Minibinder design against bacterial leucine--tRNA ligase

Target, leucine--tRNA ligase: MEKMSKSKLNGVTPDEIIEEYGADSLRLYEMFMGPFDKEKLWNTDAVSGCRRFLNRFYDMVTSEKLTDEEHPEALRLTYRLLEAVAKDIELMQFNTAIAKMMEFINAFIPLEAYPKRCLKWAVQALYPFAPHIGEELWEYLGEKESITYAPFPLIDRSCLEETSATYVVQINGKLRGRLVLPKDQSEEELMKIIQKQSEIAQYIKGEVVKTVFVPNKLLNIVVK

Starting binder: GEEREFLERLEEFRRRREAGGEISREELREALKQYREVVKDMDPLERLEMLEAFVDAAGEENMEKMEYPLDELRKRLKALREAAEAQ

Here is the predicted structure of the unmutated complex.
């Protein structure tokens, strides 16, 4: 419950936002449940789930983690979201698009920093499904005109290319960890990172007599 | 095959609407299934142009039954056309 911290955002309380965006929650629910397939009974728990998703989205965008700095994983996650949601909208698969936005939130919130560019793109992906909260967040992110005038982003496909590698870290041949880092890390850079990671560094007990390095895949550290 | 059958369905929708007839919810759902199969391997510009033909034939009132965000899709189509012309 973060009602007190949210009372300071543009003078709008969480209750006012929920009331203002109730139509967005209903729209999101109707699109998520696939209204053309069957007549539906209203399910207040499912509508509440949509409201919780929108609240999480709002909290993400208004987070103190907002930054103007680049963050490669945030960019990759957001570009994947935009491409996937755009295709789902083009195929009129709205339930799938909404599910991908929910998965995006789960992956994005734990990040250490939220680039403003990524947040704007995420708001643009949300907007067709939740236009009221979309307009509010767009203004919060510093845009002066309605999001209806903003072109949908055209994504450079190079942002979808693999830019990271999973490095398996072994000590005396035994798996002690995995690190997801940018591609083309040198052995020296990887060693420095490992030494800062107490979960792995604790196993480096003794003198390092040899290393076996496989680029973008593995570092084995042999100690006596 | 599949594209021709879909386009014939769109012409039937158009003729029926011009005659003051209605298009049922089940007919819209079936047309949506055909649409998805026809466009799934098209590039985005081709898909959106086919979608625009679908919306035109079915009518905006009927597309609202499908809860389709028409304004946003028209913006995306415009952006893709402009990008294609710039290249």
């Amino acid at each position: 419950m973060e009602k007190m911290s949210k009372s300071k955002l543009n003078g709008v309380t969480p209750d006012e936002i929920i009331e203002e965006y109730g139509a967005d929650s209903l729209r999101l629910y109707e699109m998520f449940m696939g209204p053309f397939d069957k007549e539906k009974l209203w399910n207040t728990d499912a509508v509440s789930g949509c409201r919780r998703f929108l609240n999480r989205f709002y909290d993400m965008v208004t987070s103190e983690k907002l930054t103007d700095e680049e963050h490669p994983e945030a960019l990759r996650l957001t570009y994947r979201l935009l491409e996937a949601v755009a295709k789902d909208i083009e195929l009129m698969q709205f339930n799938t698009a909404i599910a991908k936005m929910m998965e995006f939130i789960n992956a994005f919130i734990p990040l250490e920093a939220y680039p403003k560019r990524c947040l704007k793109w995420a708001v643009q992906a949300l907007y067709p499904f939740a236009p009221h909260i979309g307009e509010e967040l767009w203004e919060y992110l510093g845009e002066k005109e309605s999001i209806t005038y903003a072109p949908f982003p055209l994504i450079d496909r190079s942002c979808l290319e693999e830019t990271s590698a999973t490095y398996v870290v072994q000590i005396n041949g035994k798996l002690r960890g995995r690190l997801v880092l940018p591609k083309d890390q040198s052995e020296e850079e990887l060693m420095k990172i490992i030494q800062k990671q107490s979960e792995i560094a604790q196993y480096i007990k003794g003198e390092v007599v040899k290393t076996v390095f496989v680029p973008n895949k593995l570092l084995n550290i042999v100690v006596k | 095959g599949e594209e021709r059958e879909f386009l014939e369905r769109l012409e039937e929708f158009r003729r029926r609407r011009e005659a003051g007839g209605e298009i049922s919810r089940e007919e819209l759902r079936e047309a949506l299934k055909q649409y998805r199969e026809v466009v799934k391997d098209m590039d985005p510009l081709e898909r959106l142009e086919m979608l625009e033909a679908f919306v035109d034939a079915a009518g905006e009132e009927n597309m609202e039954k499908m809860e389709y965000p028409l304004d946003e899709l028209r913006k995306r189509l415009k952006a893709l056309r402009e990008a294609a012309e710039a290249q």

All structures and binding outcomes here came from prediction, and none was measured.

Variant Y35W, in the binder's second helix, was predicted to lower affinity. Y35 had hydrogen-bonded to the backbone of target E90 and rested against target L91. With tryptophan there, the binder could not be placed reliably on the target. The larger ring may have fitted poorly, and the starting design remained the baseline.

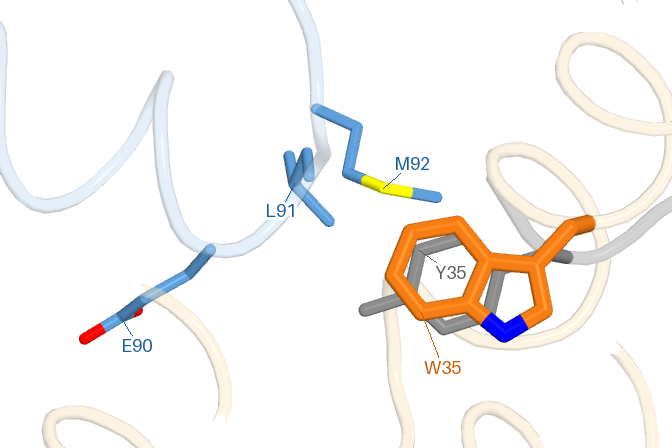
Y35W near target E90, L91 and M92, with the old side chain gray, the new one orange and target residues blue. Each close-up shows one of several predicted models, with close polar atoms joined by dashes; some don't hold up in repeat predictions, and the text doesn't count them.

When the binder underwent R36V, one position along, its complex was predicted to form less readily. R36 had made hydrogen bonds to the backbone of target L91 and M92 and lain against target Q93. The variant had no dependable binding position, perhaps because a short, nonpolar side chain cannot make those bonds.

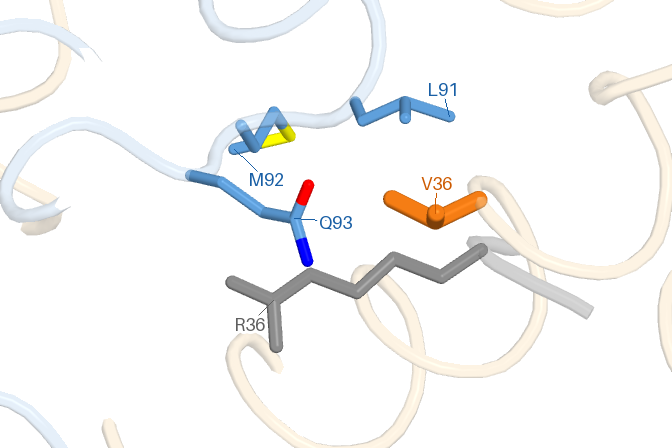
R36V laid onto the baseline pose, with target L91, M92 and Q93.

Binding was evaluated for R36M, which hurt it in the prediction. Again no convincing complex emerged. Methionine keeps much of arginine's length and flexibility but has no side-chain hydrogen-bond donor, which suggested that this stretch of target backbone needed the polar tip as well as the reach.

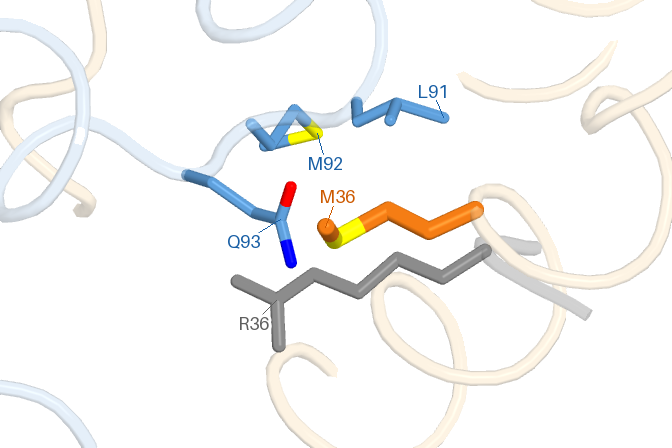
R36M laid onto the baseline pose, with target L91, M92 and Q93.

The next step tried R36F with E67D; modelled binding dropped sharply. The binder's placement became uncertain. Phenylalanine was another replacement unable to make the hydrogen bonds of R36. In the fourth helix, E67 had sat close to the like charge of target E30, and aspartate kept that charge on a shorter side chain. The shares of the two swaps could not be separated.

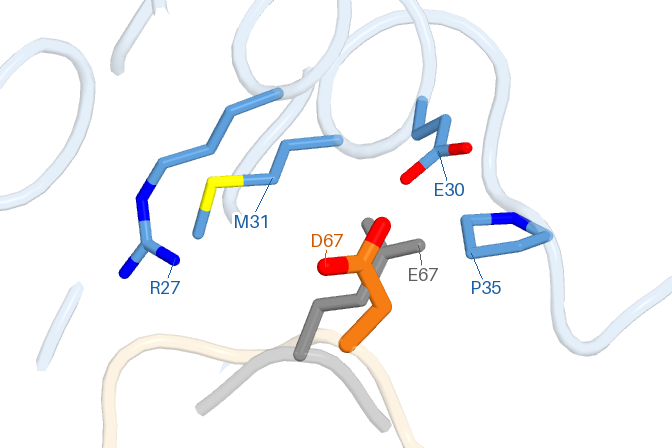
E67D laid onto the baseline pose, with target R27, E30, M31 and P35.

E72F, in the fourth helix, rendered the binder far more potent in the prediction. E72 had lain against target Y127 and P128. F72 kept P128 and also reached target A86, I89 and F152. Covering this nonpolar patch with a ring instead of a carboxylate probably explained the gain. Elsewhere, binder E26 formed a salt bridge with target K38 and binder K33 met target F36, while binder R25, Y35 and R36 each lost a hydrogen bond. This variant became the baseline.

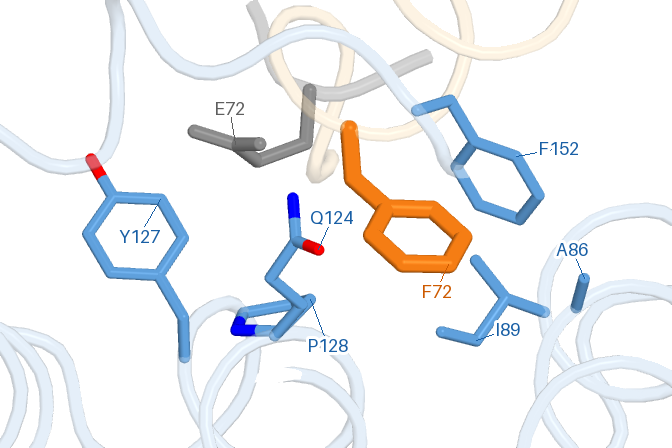
E72F with target A86, I89, Q124, Y127, P128 and F152.

The variant combining R47Y and R76K was predicted to lower affinity greatly. R47, in the third helix, had formed a salt bridge with target E90, which tyrosine reduced to a hydrogen bond. R76, in the fourth, had bridged to both target E83 and E90, whereas lysine reached only E90. Weaker pairing with these acidic residues was a plausible cause, although neither swap was tested alone. The baseline stood.

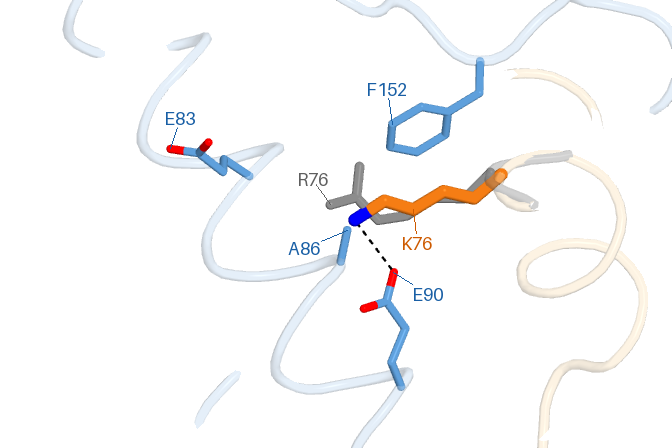
R76K with target E83, A86, E90 and F152.

With F72L and L73E, the complex was expected to form far less readily. No reliable arrangement was found for the variant. Leucine offered less surface to the patch under F72, and glutamate put a negative charge where L73 had touched target I89 and the acidic E90. Either change could have contributed.

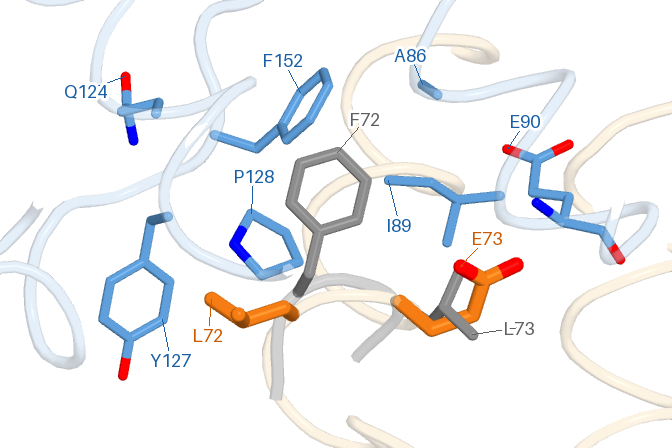
F72L and L73E laid onto the baseline pose, with target A86, I89, E90, Q124, Y127, P128 and F152.

A79V, farther along the fourth helix, was evaluated and hurt predicted binding. A79 had only grazed target F152 and L154, and valine sat more firmly against both. The second helix gained hydrogen bonds but lost some packing. These contacts did not explain the decline, though valine generally suits a helix less well than alanine does.

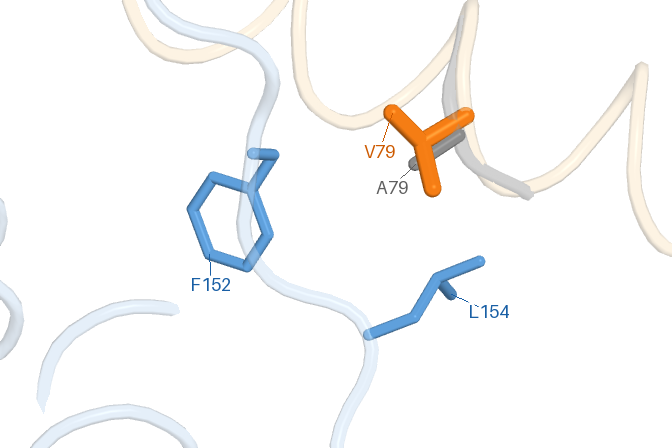
A79V with target F152 and L154.

F72L was tried with K75L; binding fell steeply, per the model. L72 retained only target P128 from the patch that phenylalanine had covered. K75, also in the fourth helix, had hydrogen-bonded to the backbone of target I147 and A150, whereas L75 merely brushed target T148. The binder moved on the target, possibly because two neighboring anchors had weakened together.

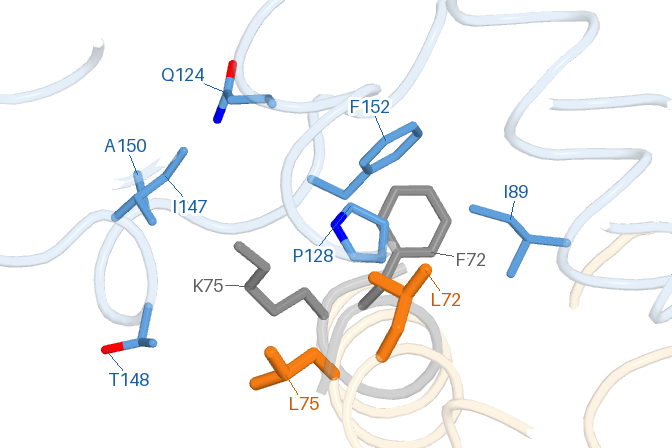
F72L and K75L with target I89, Q124, P128, I147, T148, A150 and F152.

V39I together with K75L left the binder much less potent in the prediction. In the second helix, I39 made fuller contact with target L91 than valine had. L75 again gave up the backbone hydrogen bonds, and the binder again shifted. Two large losses sharing K75L pointed to a need for a polar side chain at 75, although that swap was never isolated.

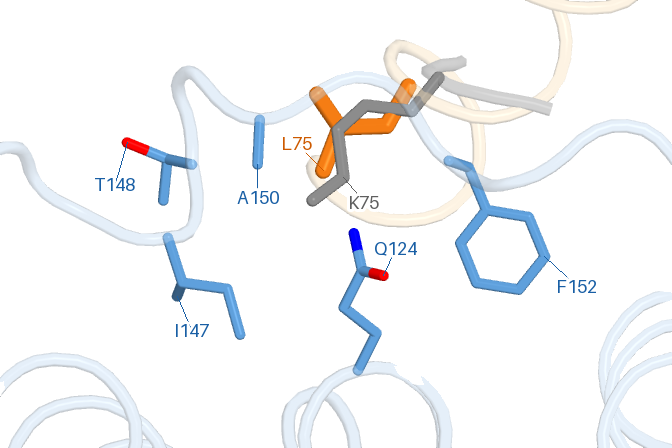
K75L with target Q124, I147, T148, A150 and F152.

Variant K33E, in the second helix, came out as affinity-lowering in the prediction. K33 had leaned on target F36, and glutamate found no lasting partner. Lysine's longer hydrocarbon stem and positive charge probably suited that aromatic ring better. The E72F design was still the baseline.

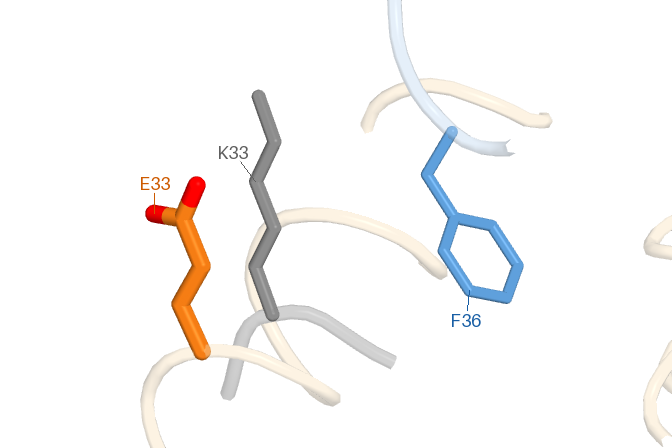
K33E with target F36.

When the binder took K65F and D71H, both in the fourth helix, the complex was predicted to form far more readily. K65 had made no consistent contact. F65 nestled against target P35, F36 and F94, and its backbone hydrogen-bonded to target R27. D71 had only skimmed target Y127 and T148, whereas H71 rested on T148 and bonded to its backbone.

The binder settled into a new position, with its L28 reaching target F36, its Y35 and R36 regaining backbone bonds, and the contacts of its E26 and K33 dropping away. Both swaps put underused positions to work, so neither could be given sole credit. The pair was carried forward into the new baseline.

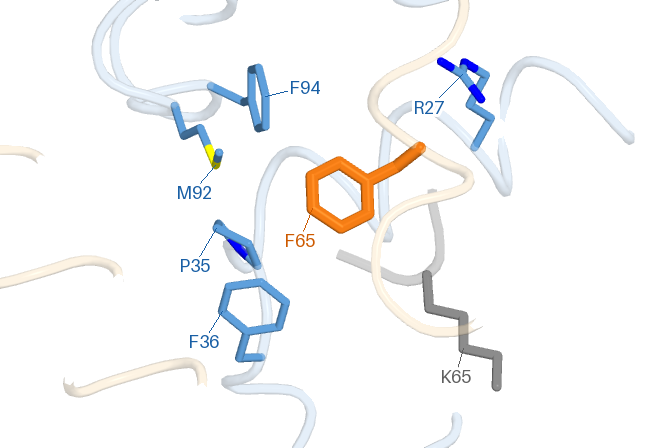
K65F with target R27, P35, F36, M92 and F94, the old binder laid onto the new pose.

Binding was evaluated for R29L with Y35W, which weakened it in the model. L29, in the second helix, still touched target F36 but lacked arginine's hydrogen bond to that residue's backbone. W35 spread over target E90, L91 and M92 without tyrosine's bond to E90. The result agreed with the earlier Y35W step, though R29L may have shared in the loss.

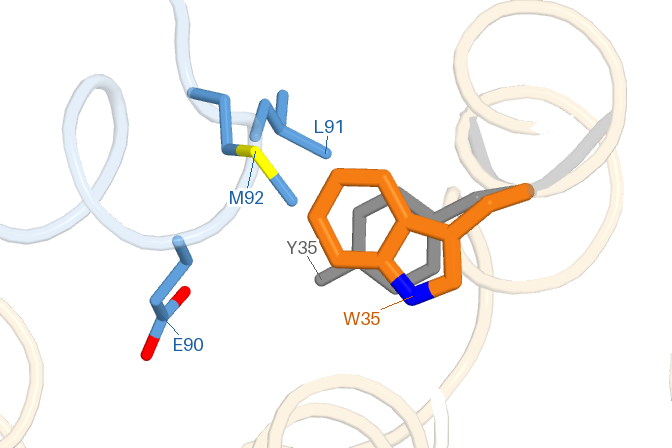
Y35W with target E90, L91 and M92.

L73V was tried; modelled binding held about steady. Valine kept contact with target I89 and E90 and lost target A86, while binder Y35 and L51 gained some packing. A smaller nonpolar side chain seemed sufficient here, but the baseline kept leucine.

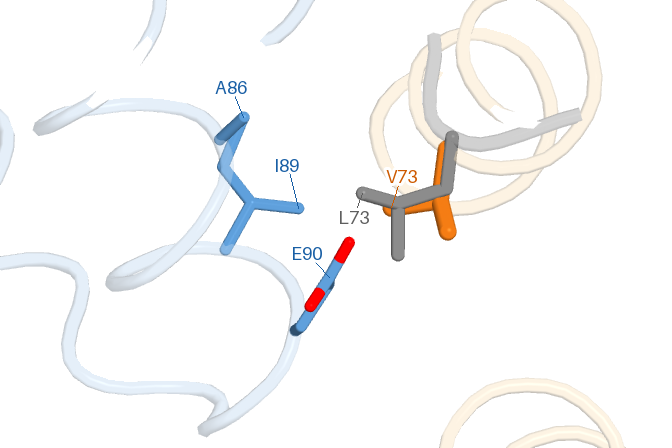
L73V with target A86, I89 and E90.

R29K with Y35F made the binder neither clearly more nor less potent in the prediction. K29 stayed against target F36 and traded the backbone hydrogen bond for a salt bridge with target D37. F35 lost the bond to target E90 and touched it and L91 only lightly. The tyrosine hydroxyl therefore looked dispensable in this pairing, hinting that tryptophan's trouble had been its bulk. Neither swap was kept.

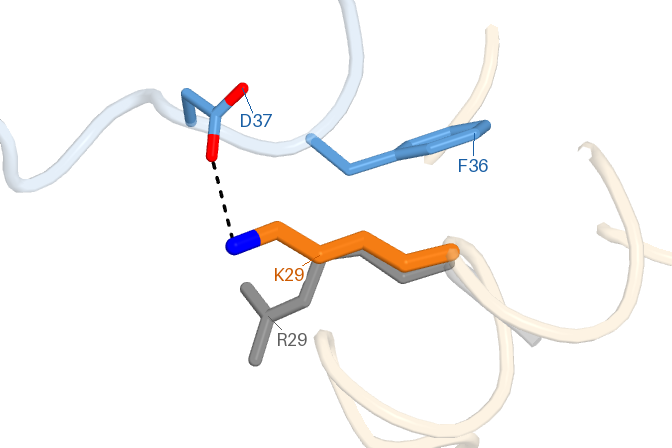
R29K with target F36 and D37.

Variant K75N was predicted to roughly preserve affinity. K75 had hydrogen-bonded to target Q124 and to the backbone of target I147 and A150. N75 bonded to the backbone of target T148 and A150 and touched Y149, while binder H71 lost its own bond to T148. Set beside the leucine variants, this suggested that hydrogen bonding mattered more than charge at 75. The baseline was unchanged.

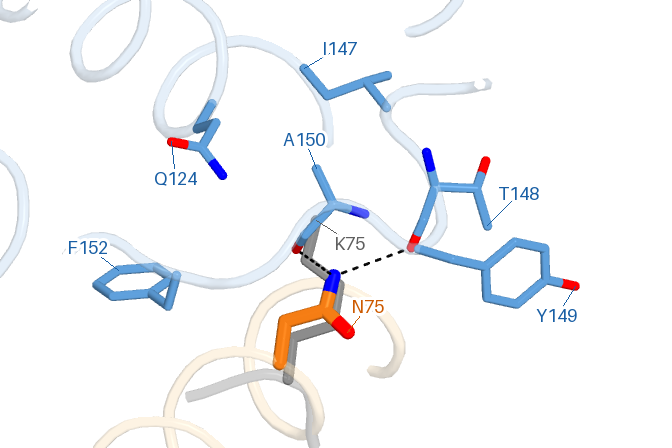
K75N with target Q124, I147, T148, Y149, A150 and F152.

Given L32F and P44L, the binder was expected to form its complex less readily. F32, in the second helix, met the same target residues as leucine, F36 and M92. L44, in the third, pressed on target E90, which proline had hardly reached. Binder M63 lost target M92 and binder K75 lost target Q124, but other packing was gained, and the contacts gave no clear cause.

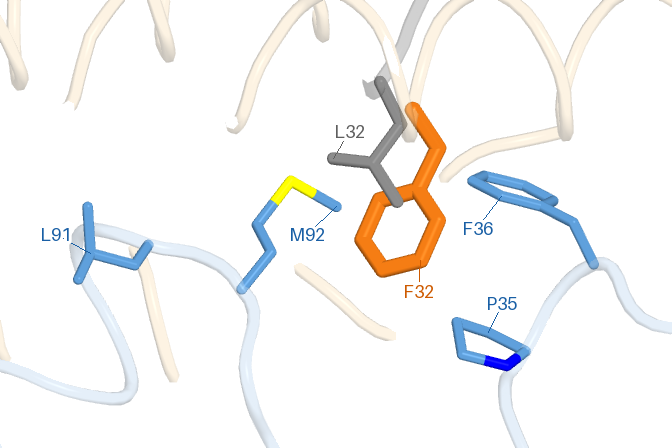
L32F with target P35, F36, L91 and M92.

Y68I with R76V, both in the fourth helix, was evaluated and badly hurt predicted binding. Y68 had spanned target R27, Y127, P128 and P131. I68 kept only P128 of these and turned to target M31, F94 and F129. V76 still touched target A86 and F152. The binder shifted, and its L28 and L32 came away from target F36. The broad tyrosine ring may have helped set the binder's position, though the loss of R76 could also have mattered.

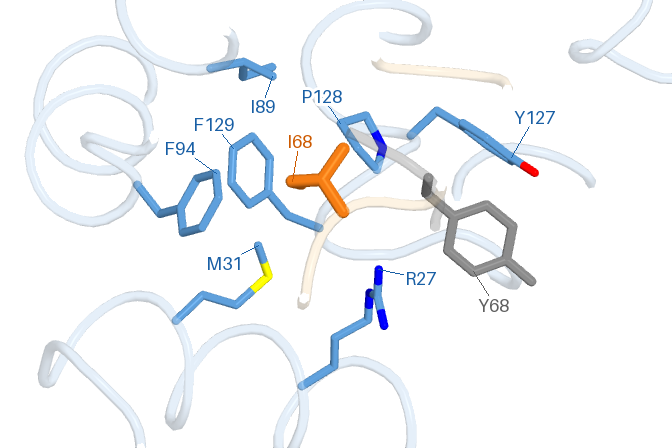
Y68I with target R27, M31, I89, F94, Y127, P128 and F129.

The best design overall carried E72F, K65F and D71H. It was predicted to bind far better than the starting binder, with a confidently modelled interface.

Final binder: GEEREFLERLEEFRRRREAGGEISREELREALKQYREVVKDMDPLERLEMLEAFVDAAGEENMEFMEYPLHFLRKRLKALREAAEAQ

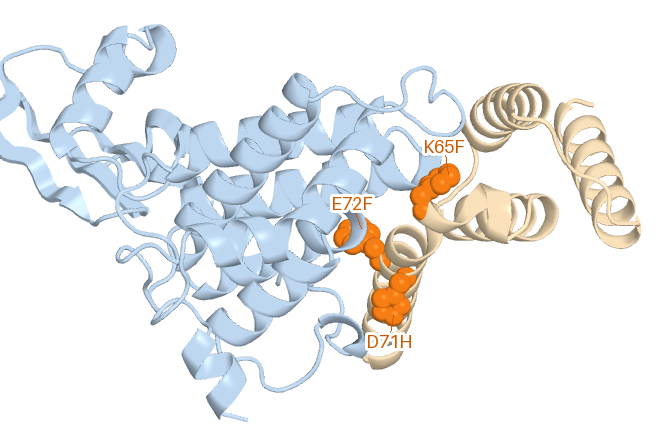
The final complex, with the target pale blue, the binder pale orange and side chains that differ from the start as orange spheres.

For this target, the predictions favored aromatic side chains on the binder's fourth helix. The clearest case was F72, covering target L82, A86, I89, P128 and F152. F65 against target P35, F36 and F94, and Y68 beside target Y127 and P128, were supported only by paired swaps. Binder L28, L32, F54, M63 and M66 supplied nonpolar cover for target F36 and M92, and position 73 accepted leucine or valine.

The predictions also favored hydrogen-bond donors facing the target's backbone: R36 at target L91 and M92, H71 at target T148, and lysine or asparagine at 75 near target A150. Arginine was best kept at 47, opposite target E90, and at 76, while 29 tolerated lysine and 35 phenylalanine when changed together. They argued against nonpolar residues at 36 or 75, tryptophan at 35, glutamate at 33 and, less certainly, a smaller residue at 72 or an acid at 73. Extra nonpolar contact alone, as with valine at 79, did not ensure better predicted binding.